The starting design was a nanobody aimed at an archaeal thioredoxin family protein.

Target: MISKPTIHVLLKEEEKTCAKCCKTRNVIERLFTSIPEFQDKIEISYEDVYSEETIKQYGDLIPPVIIIEDRILTEGHVPIMKKLAIDLYNLIES

Starting nanobody: EVQLVESGGGLVQAGGSLRLSCVASGINLEDSIRAWYRQPPGNERDWVATIISELPYYADSVKGRFTVSRDNAKNTLYLQMNSLEPEDTATYYCWDDDYQIWGQGTLVTVSS

Predicted complex (target, then binder):
Amino acid sequence: MISKPTIHVLLKEEEKTCAKCCKTRNVIERLFTSIPEFQDKIEISYEDVYSEETIKQYGDLIPPVIIIEDRILTEGHVPIMKKLAIDLYNLIES
Amino acid sequence: EVQLVESGGGLVQAGGSLRLSCVASGINLEDSIRAWYRQPPGNERDWVATIISELPYYADSVKGRFTVSRDNAKNTLYLQMNSLEPEDTATYYCWDDDYQIWGQGTLVTVSS
């Protein structure tokens, strides 16, 4: 049985103090709304980049961060909509 | 001022083809995320296809039969529907993600 892949989105807990974090959430929400297949086949985990648990698991990263499985897809930058869509589509077709 | 207007719907026999158009005004098609949805009689609105830039994405039920495309010069999104089945009967809607707006819809009826 193959479970849905998870993407981990590491943001500041107080997102309003992080413009790039707000923009990143917006990009992800727009993609998942615009391509509903992503909602059906991909789990999203929003996590505080500065939480003790996150730092223990991933280390000190510069938000926003997108992680697929154990690979950092982006760090410190708002993802480009078209590129993220390609990466997510490849994830569900693999 | 911002509008999406669908057209091209009608009655067609099973196995036939139709092309739907969605003309946009007050917004630029060229970098937008645009989609087609459909609402069968008495049912919820279902996703059909999305285009991001030049890259199309399709629901499983229409893959291989429907093609979404765009003409930026005419600010128009197209949906080419081939091998139509009675289950494709629905009102088809155009959607723009940037403005979060729907068109009025165009009815497609596929007779058996």

Residues are numbered sequentially along each chain, not by an antibody scheme. The nanobody sat against a largely helical face of the target. Its framework Trp47 and CDR2 residues Thr50, Ile52 and Tyr57 gathered around the target's loop residue Ile35, with CDR2 also reaching the helix that carries Lys82, Ala85, Ile86 and Tyr89. In CDR3, Asp97 and Asp98 formed salt bridges with the target's Arg30.

All structures and outcomes here were computed, and none was tested by experiment. Each variant was built on, and compared with, the best design so far, called the incumbent.

## Position 33

The first variant had phenylalanine in place of Ile33, a CDR1 residue lying against the target's Ser34 and Met81. It was predicted to bind far less strongly than the incumbent. It could not be placed reliably on the target, perhaps because the rigid ring needed more room than isoleucine had.

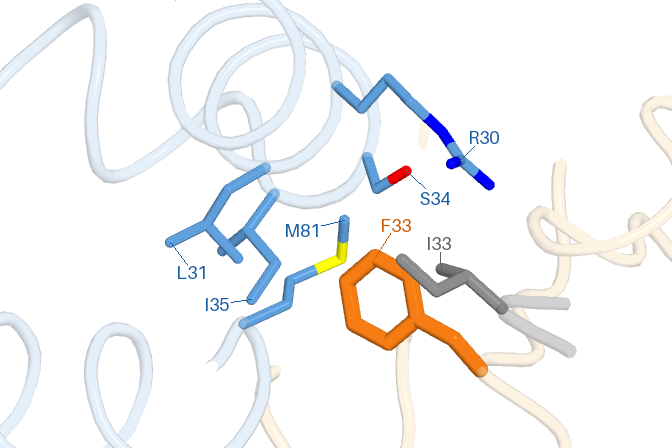
Phenylalanine in place of Ile33 near target Ser34 and Met81, with the old side chain gray, the new one orange and target residues blue. The close-ups each come from a single predicted structure, whose polar contacts are dashed; the text goes by what most predictions agree on, which may be fewer bonds.

## Position 53

Leucine went in place of Ser53, a CDR2 residue that only grazed the target's Lys82. Against the incumbent, this variant lost heavily on predicted affinity. No dependable binding arrangement emerged, and serine's faint contact does not explain so large an effect.

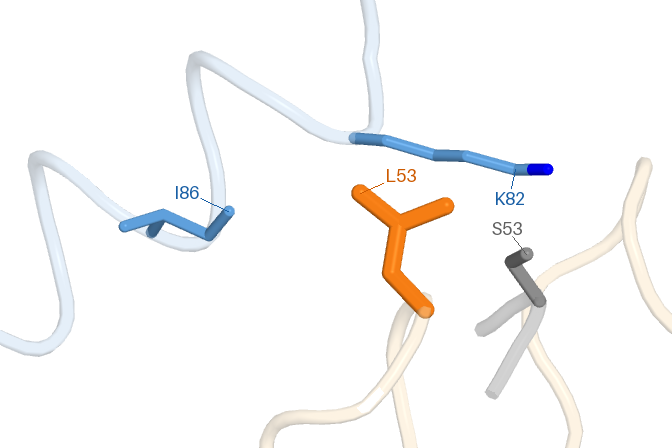
Leucine in place of Ser53, with target Lys82 and Ile86.

## Position 97

Glutamate went in place of Asp97, a salt-bridge partner of the target's Arg30. Predicted binding rose, and the variant became the incumbent. Glu97 kept the bridge and also rested against the arginine. Its extra methylene probably let the same charge reach its partner more comfortably.

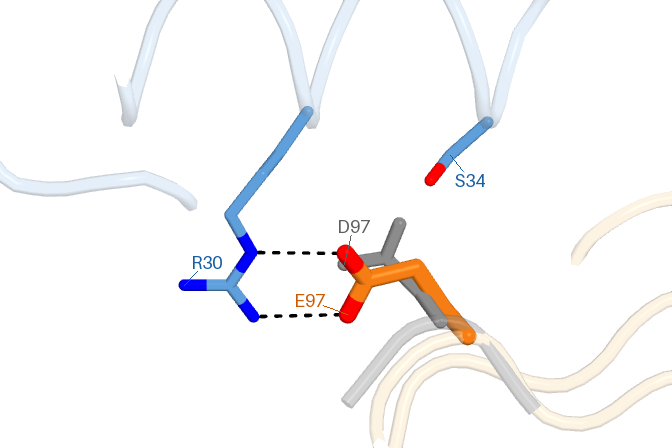
Glutamate in place of Asp97, with target Arg30 and Ser34.

## Positions 55 and 57

This variant had lysine in place of Leu55, which touched the target's Lys82 and Ile86, and phenylalanine in place of Tyr57, which then touched its Ile35 and Tyr89. Owing to the pair, the modelled complex strengthened, and both changes were kept.

Lys55 retained only the Ile86 contact, while Phe57 met the target's Ile35, Ala85, Ile86 and Tyr89. The nanobody's Ile52 shifted from target Ile35 to Lys82, and its Tyr58 and Asp60 gained backbone hydrogen bonds with target Tyr89 and Glu37, although some contacts elsewhere lapsed. A ring without a hydroxyl may settle better into this hydrophobic patch, but neither change was tested alone.

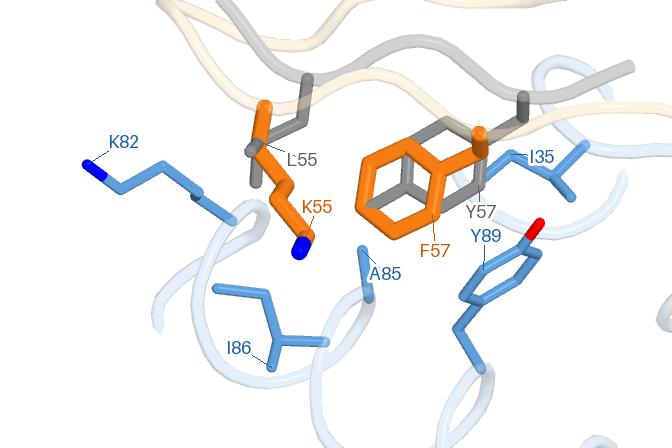
Phenylalanine in place of Tyr57 and lysine in place of Leu55, with target Ile35, Lys82, Ala85, Ile86 and Tyr89.

## Positions 50 and 95

Isoleucine went in place of Thr50, and phenylalanine in place of CDR3's Trp95. Both old residues touched the target's Ser34, and Thr50 also hydrogen-bonded to its backbone and lay against target Ile35. The variant was predicted to bind far more weakly than the incumbent, and its position on the target was uncertain. Losing threonine's hydroxyl or shrinking the ring could each have been responsible.

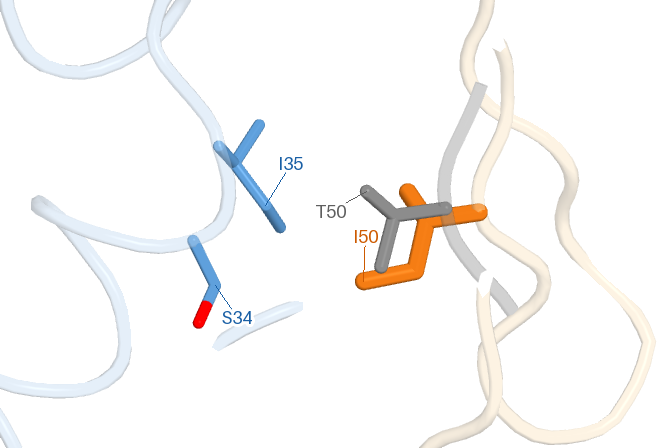
Isoleucine in place of Thr50, with target Ser34 and Ile35.

## Positions 59 and 97

Next came tyrosine in place of Ala59, which brushed the target's Glu37, and asparagine in place of Glu97, the partner of its Arg30. The variant lost badly on computed affinity. Tyr59 found no lasting contact, Asn97 hydrogen-bonded to target Ser34 instead of pairing with Arg30, and the nanobody's Asp60 lost its bonds to target Glu37 and Lys41. The missing salt bridges were a plausible cause.

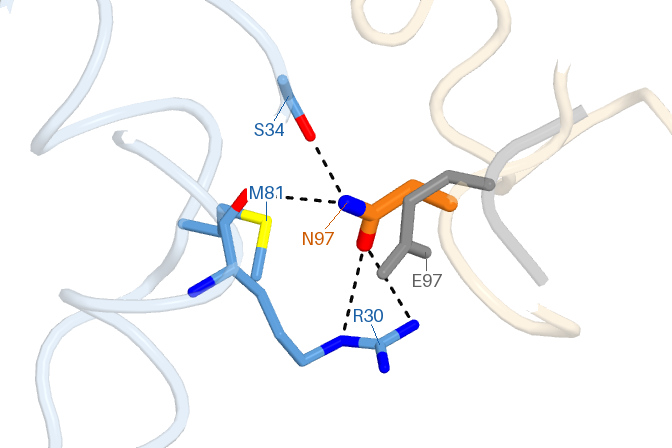
Asparagine in place of Glu97, with target Arg30, Ser34 and Met81.

## Positions 55 and 98

Threonine went in place of Lys55, which touched the target's Ile86, and arginine in place of Asp98, which bridged to its Arg30. With both in place, predicted binding rose, making this the new incumbent.

Thr55 touched target Lys82 as well as Ile86, while Arg98 made no steady contact. Removing a positive charge beside Lys82 may have helped, though the credit cannot be divided. With Glu97 present, the salt bridge from position 98 appeared dispensable.

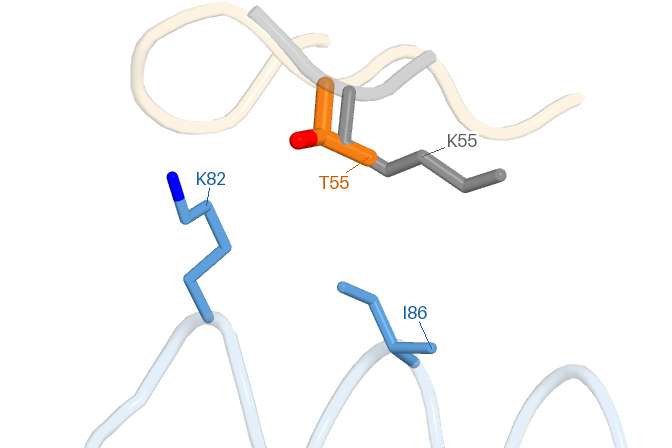
Threonine in place of Lys55, with target Lys82 and Ile86.

## Position 59

Tyrosine in place of Ala59, at the fringe of the target's Glu37, was now tried alone. The modelled complex stayed about as strong as before, so the incumbent stood. The ring leaned on Glu37, but the nanobody's Asp60 lost its backbone hydrogen bond there, possibly an even trade. This suggested that asparagine had caused the earlier loss at positions 59 and 97.

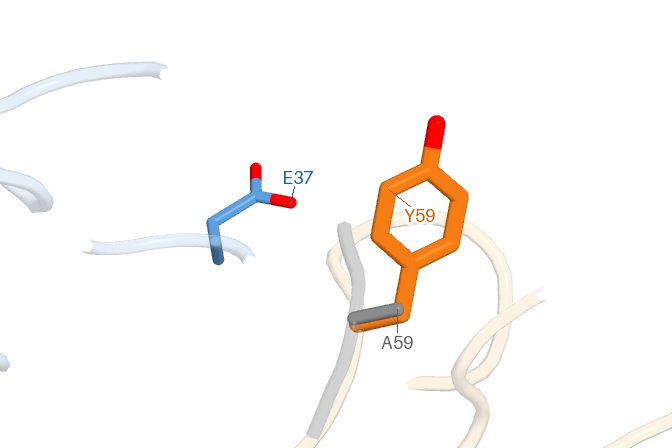
Tyrosine in place of Ala59, with target Glu37.

## Position 97 again

Leucine went in place of Glu97, which was paired with the target's Arg30. The variant was predicted to bind less strongly than the incumbent. Leu97 lay against target Arg30 and Thr33, but nonpolar contact apparently could not make up for the charge pair.

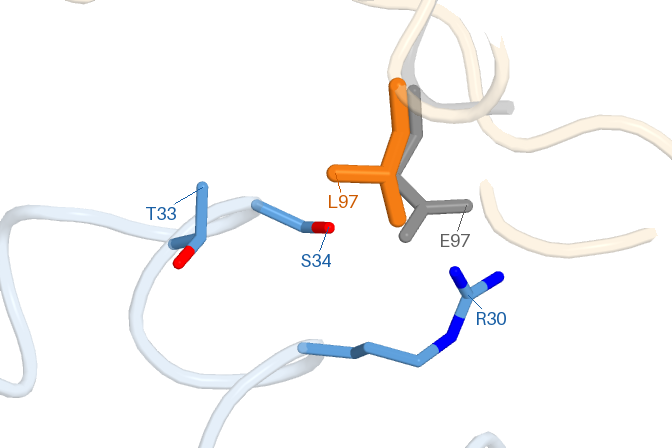
Leucine in place of Glu97, with target Arg30, Thr33 and Ser34.

## Positions 52 and 98

This variant had leucine in place of Ile52, which touched the target's Lys82, and proline in place of Arg98, which had no steady partner. It lost to the incumbent on predicted affinity. Leu52 added contact with target Met81 and Pro98 stayed free, while the backbone hydrogen bond between the nanobody's Asp60 and target Glu37 disappeared. Proline may have strained CDR3, but the contacts did not settle the cause.

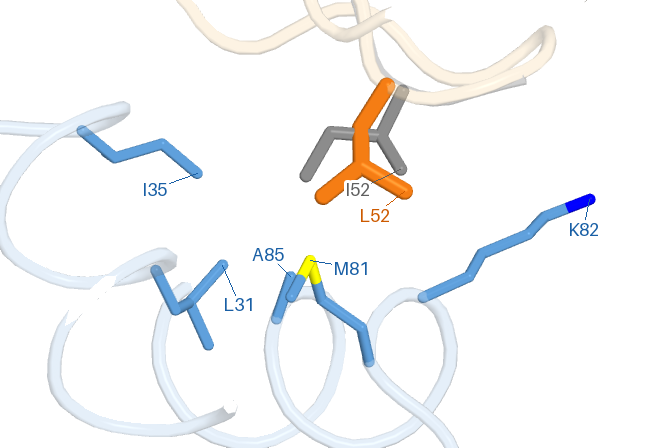
Leucine in place of Ile52, with target Ile35, Met81, Lys82 and Ala85.

## Position 53 again

Aspartate went in place of Ser53, at the edge of the target's Lys82. Predicted binding stayed about level, and the change was not kept. Asp53 lay against Lys82 and formed a salt bridge with it, which may have repaid little more than the cost of pulling water from both charges.

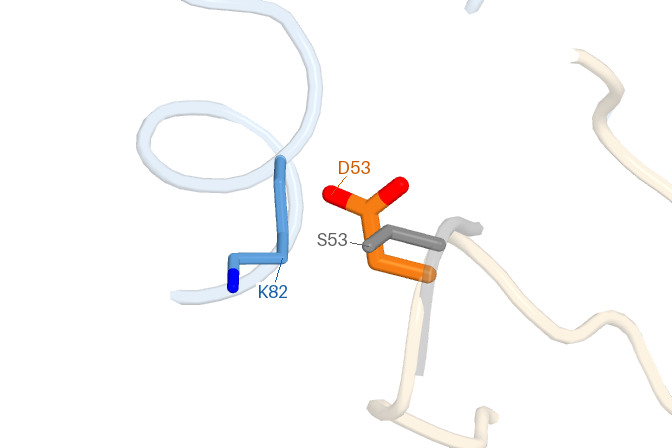
Aspartate in place of Ser53, with target Lys82.

## Positions 57 and 58

Isoleucine went in place of Phe57, which spanned the target's Ile35, Ala85, Ile86 and Tyr89, and methionine in place of Tyr58, which had a backbone hydrogen bond with that Tyr89. Together they greatly weakened the modelled complex. Ile57 no longer reached Ala85 or Ile86, and Met58 lost the bond, only skimming target Glu37 and Tyr89. Either loss could have loosened CDR2's hold.

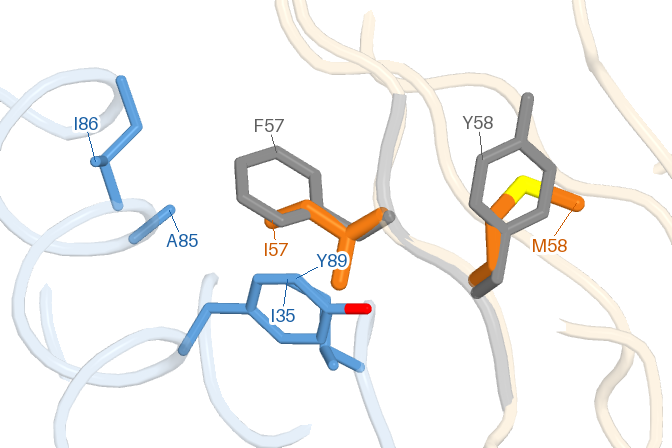
Isoleucine in place of Phe57 and methionine in place of Tyr58, with target Ile35, Ala85, Ile86 and Tyr89.

## Positions 50 and 58

Leucine went in place of Thr50, the hydrogen-bond partner of the target's Ser34 backbone, and aspartate in place of Tyr58, which bonded to its Tyr89. The variant was predicted to bind far less strongly than the incumbent. Asp58 kept its backbone bond and added another hydrogen bond to Tyr89. Leu50 still touched target Ser34 and Ile35 but had no hydroxyl to offer, a likely cost, though the missing tyrosine ring may also have mattered.

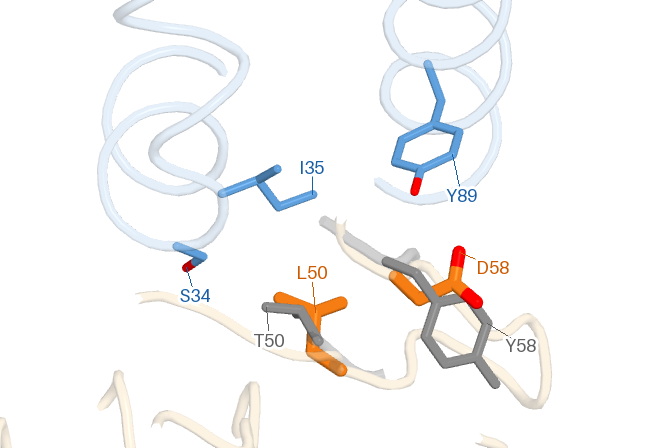
Leucine in place of Thr50 and aspartate in place of Tyr58, with target Ser34, Ile35 and Tyr89.

## Positions 53 and 59

Here valine went in place of Ser53 and phenylalanine in place of Ala59, residues in faint contact with the target's Lys82 and Glu37 respectively. The variant roughly tied on predicted affinity and was set aside. Val53 remained marginal. Phe59, like tyrosine when tried alone, leaned on Glu37 while the nanobody's Asp60 lost its backbone bond, perhaps the same even trade.

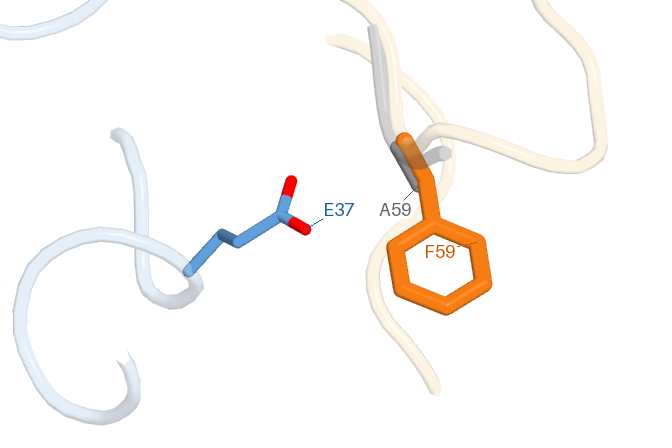
Phenylalanine in place of Ala59, with target Glu37.

## Position 57

Leucine went in place of Phe57, the ring between the target's Ile35 and its Ala85, Ile86 and Tyr89. Predicted binding fell steeply, and no trustworthy placement was found. Since leucine is also hydrophobic, the patch probably needed the breadth and flatness of a ring.

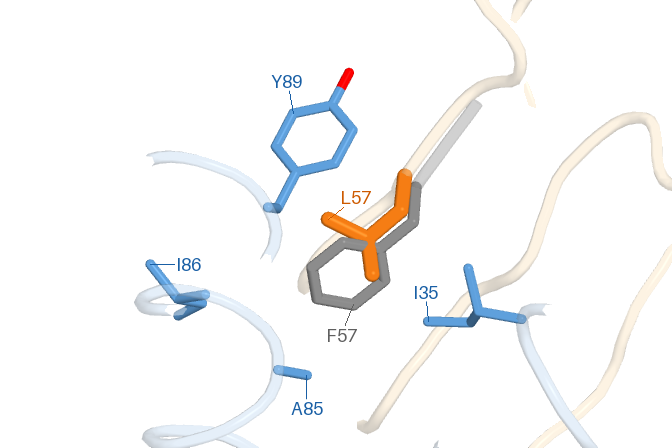
Leucine in place of Phe57, with target Ile35, Ala85, Ile86 and Tyr89.

## Positions 50 and 97

Valine went in place of Thr50, which bonded to the target's Ser34 backbone, and arginine in place of Glu97, which paired with its Arg30. Owing to these changes, the modelled complex weakened sharply. Val50, though shaped like threonine, kept only the contact with target Ile35. Arg97 hydrogen-bonded to target Thr33 but brought positive charge up against Arg30. Both the lost bond and the repulsion may have contributed.

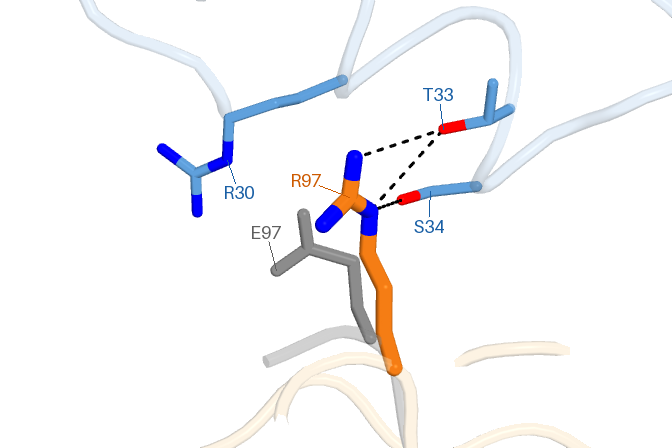
Arginine in place of Glu97, with target Arg30, Thr33 and Ser34.

## Positions 50 and 58 again

Alanine went in place of Thr50, which sat on the target's Ser34 and Ile35, and leucine in place of Tyr58, beside its Tyr89. Predicted binding was far weaker than the incumbent's. Leu58 preserved the backbone bond to Tyr89, whereas Ala50 lost its hydrogen bond and scarcely reached either neighbor. That pointed toward position 50 without clearing the leucine.

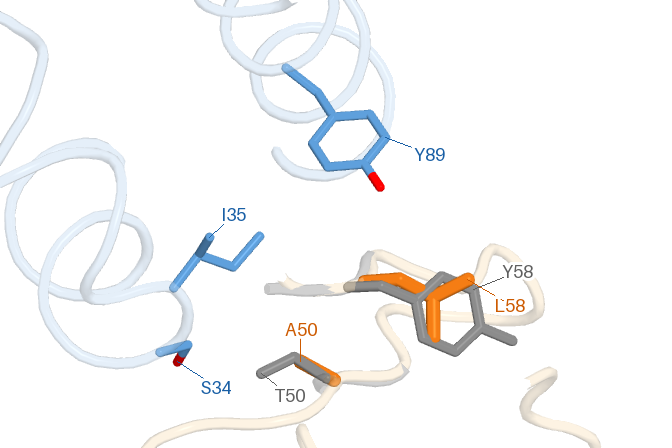
Alanine in place of Thr50 and leucine in place of Tyr58, with target Ser34, Ile35 and Tyr89.

## Positions 53 and 100

Aspartate in place of Ser53, near the target's Lys82, was combined with asparagine in place of Gln100, a CDR3 residue with no steady partner. The variant about tied on computed affinity, and the incumbent stayed. Asn100 remained free, and Asp53 touched Lys82 without a salt bridge, suggesting that this pairing was a loose one.

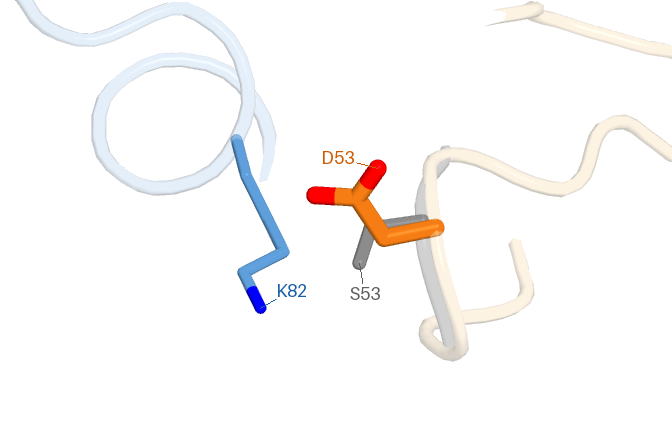
Aspartate in place of Ser53, with target Lys82.

## Positions 58 and 97

Glutamine went in place of Tyr58, which bonded to the target's Tyr89, and alanine in place of Glu97, which bridged to its Arg30. With these in place, predicted binding fell a long way. Gln58 kept the backbone bond, while Ala97 left Arg30 and merely grazed target Ser34. The lost charge pair probably hurt, and losing the tyrosine may have added to it.

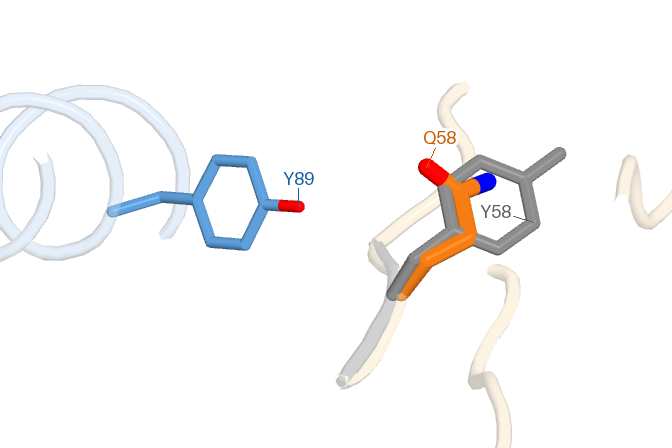
Glutamine in place of Tyr58, with target Tyr89.

## The final design

The best design overall had threonine in place of Leu55, phenylalanine in place of Tyr57, glutamate in place of Asp97 and arginine in place of Asp98. It was predicted to bind far more strongly than the start, with a confidently modelled interface.

Final nanobody: EVQLVESGGGLVQAGGSLRLSCVASGINLEDSIRAWYRQPPGNERDWVATIISETPFYADSVKGRFTVSRDNAKNTLYLQMNSLEPEDTATYYCWDERYQIWGQGTLVTVSS

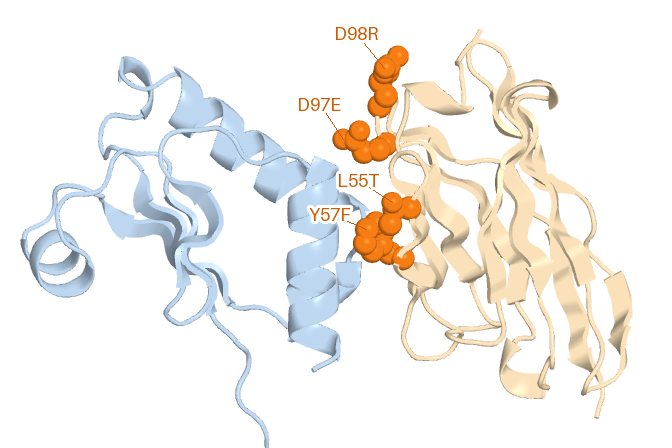
The final complex, with the target pale blue, the nanobody pale orange and the side chains that differ from the start as orange spheres.

## What the target wants

The predictions favored an aromatic ring at nanobody position 57, covering the target's Ile35, Ala85, Ile86 and Tyr89, and an acid at 97, preferably glutamate, facing its Arg30. They also favored keeping Thr50, with its hydrogen bond to the target's Ser34 backbone, and Tyr58, although these were only ever replaced alongside other residues. Threonine suited position 55, while 98 did not need an acid. Around this core, the nanobody's Trp47 covered target Ile35 to Glu37, its Trp95 met target Thr33 and Ser34, and its Asp60 and Lys63 paired with target Lys41 and Glu93.

Added contacts at nanobody positions 53 and 59 brought no predicted gain. The predictions argued against phenylalanine at 33, leucine at 53, aliphatic side chains at 57, losing the hydroxyl at 50, and a neutral or positive residue at 97.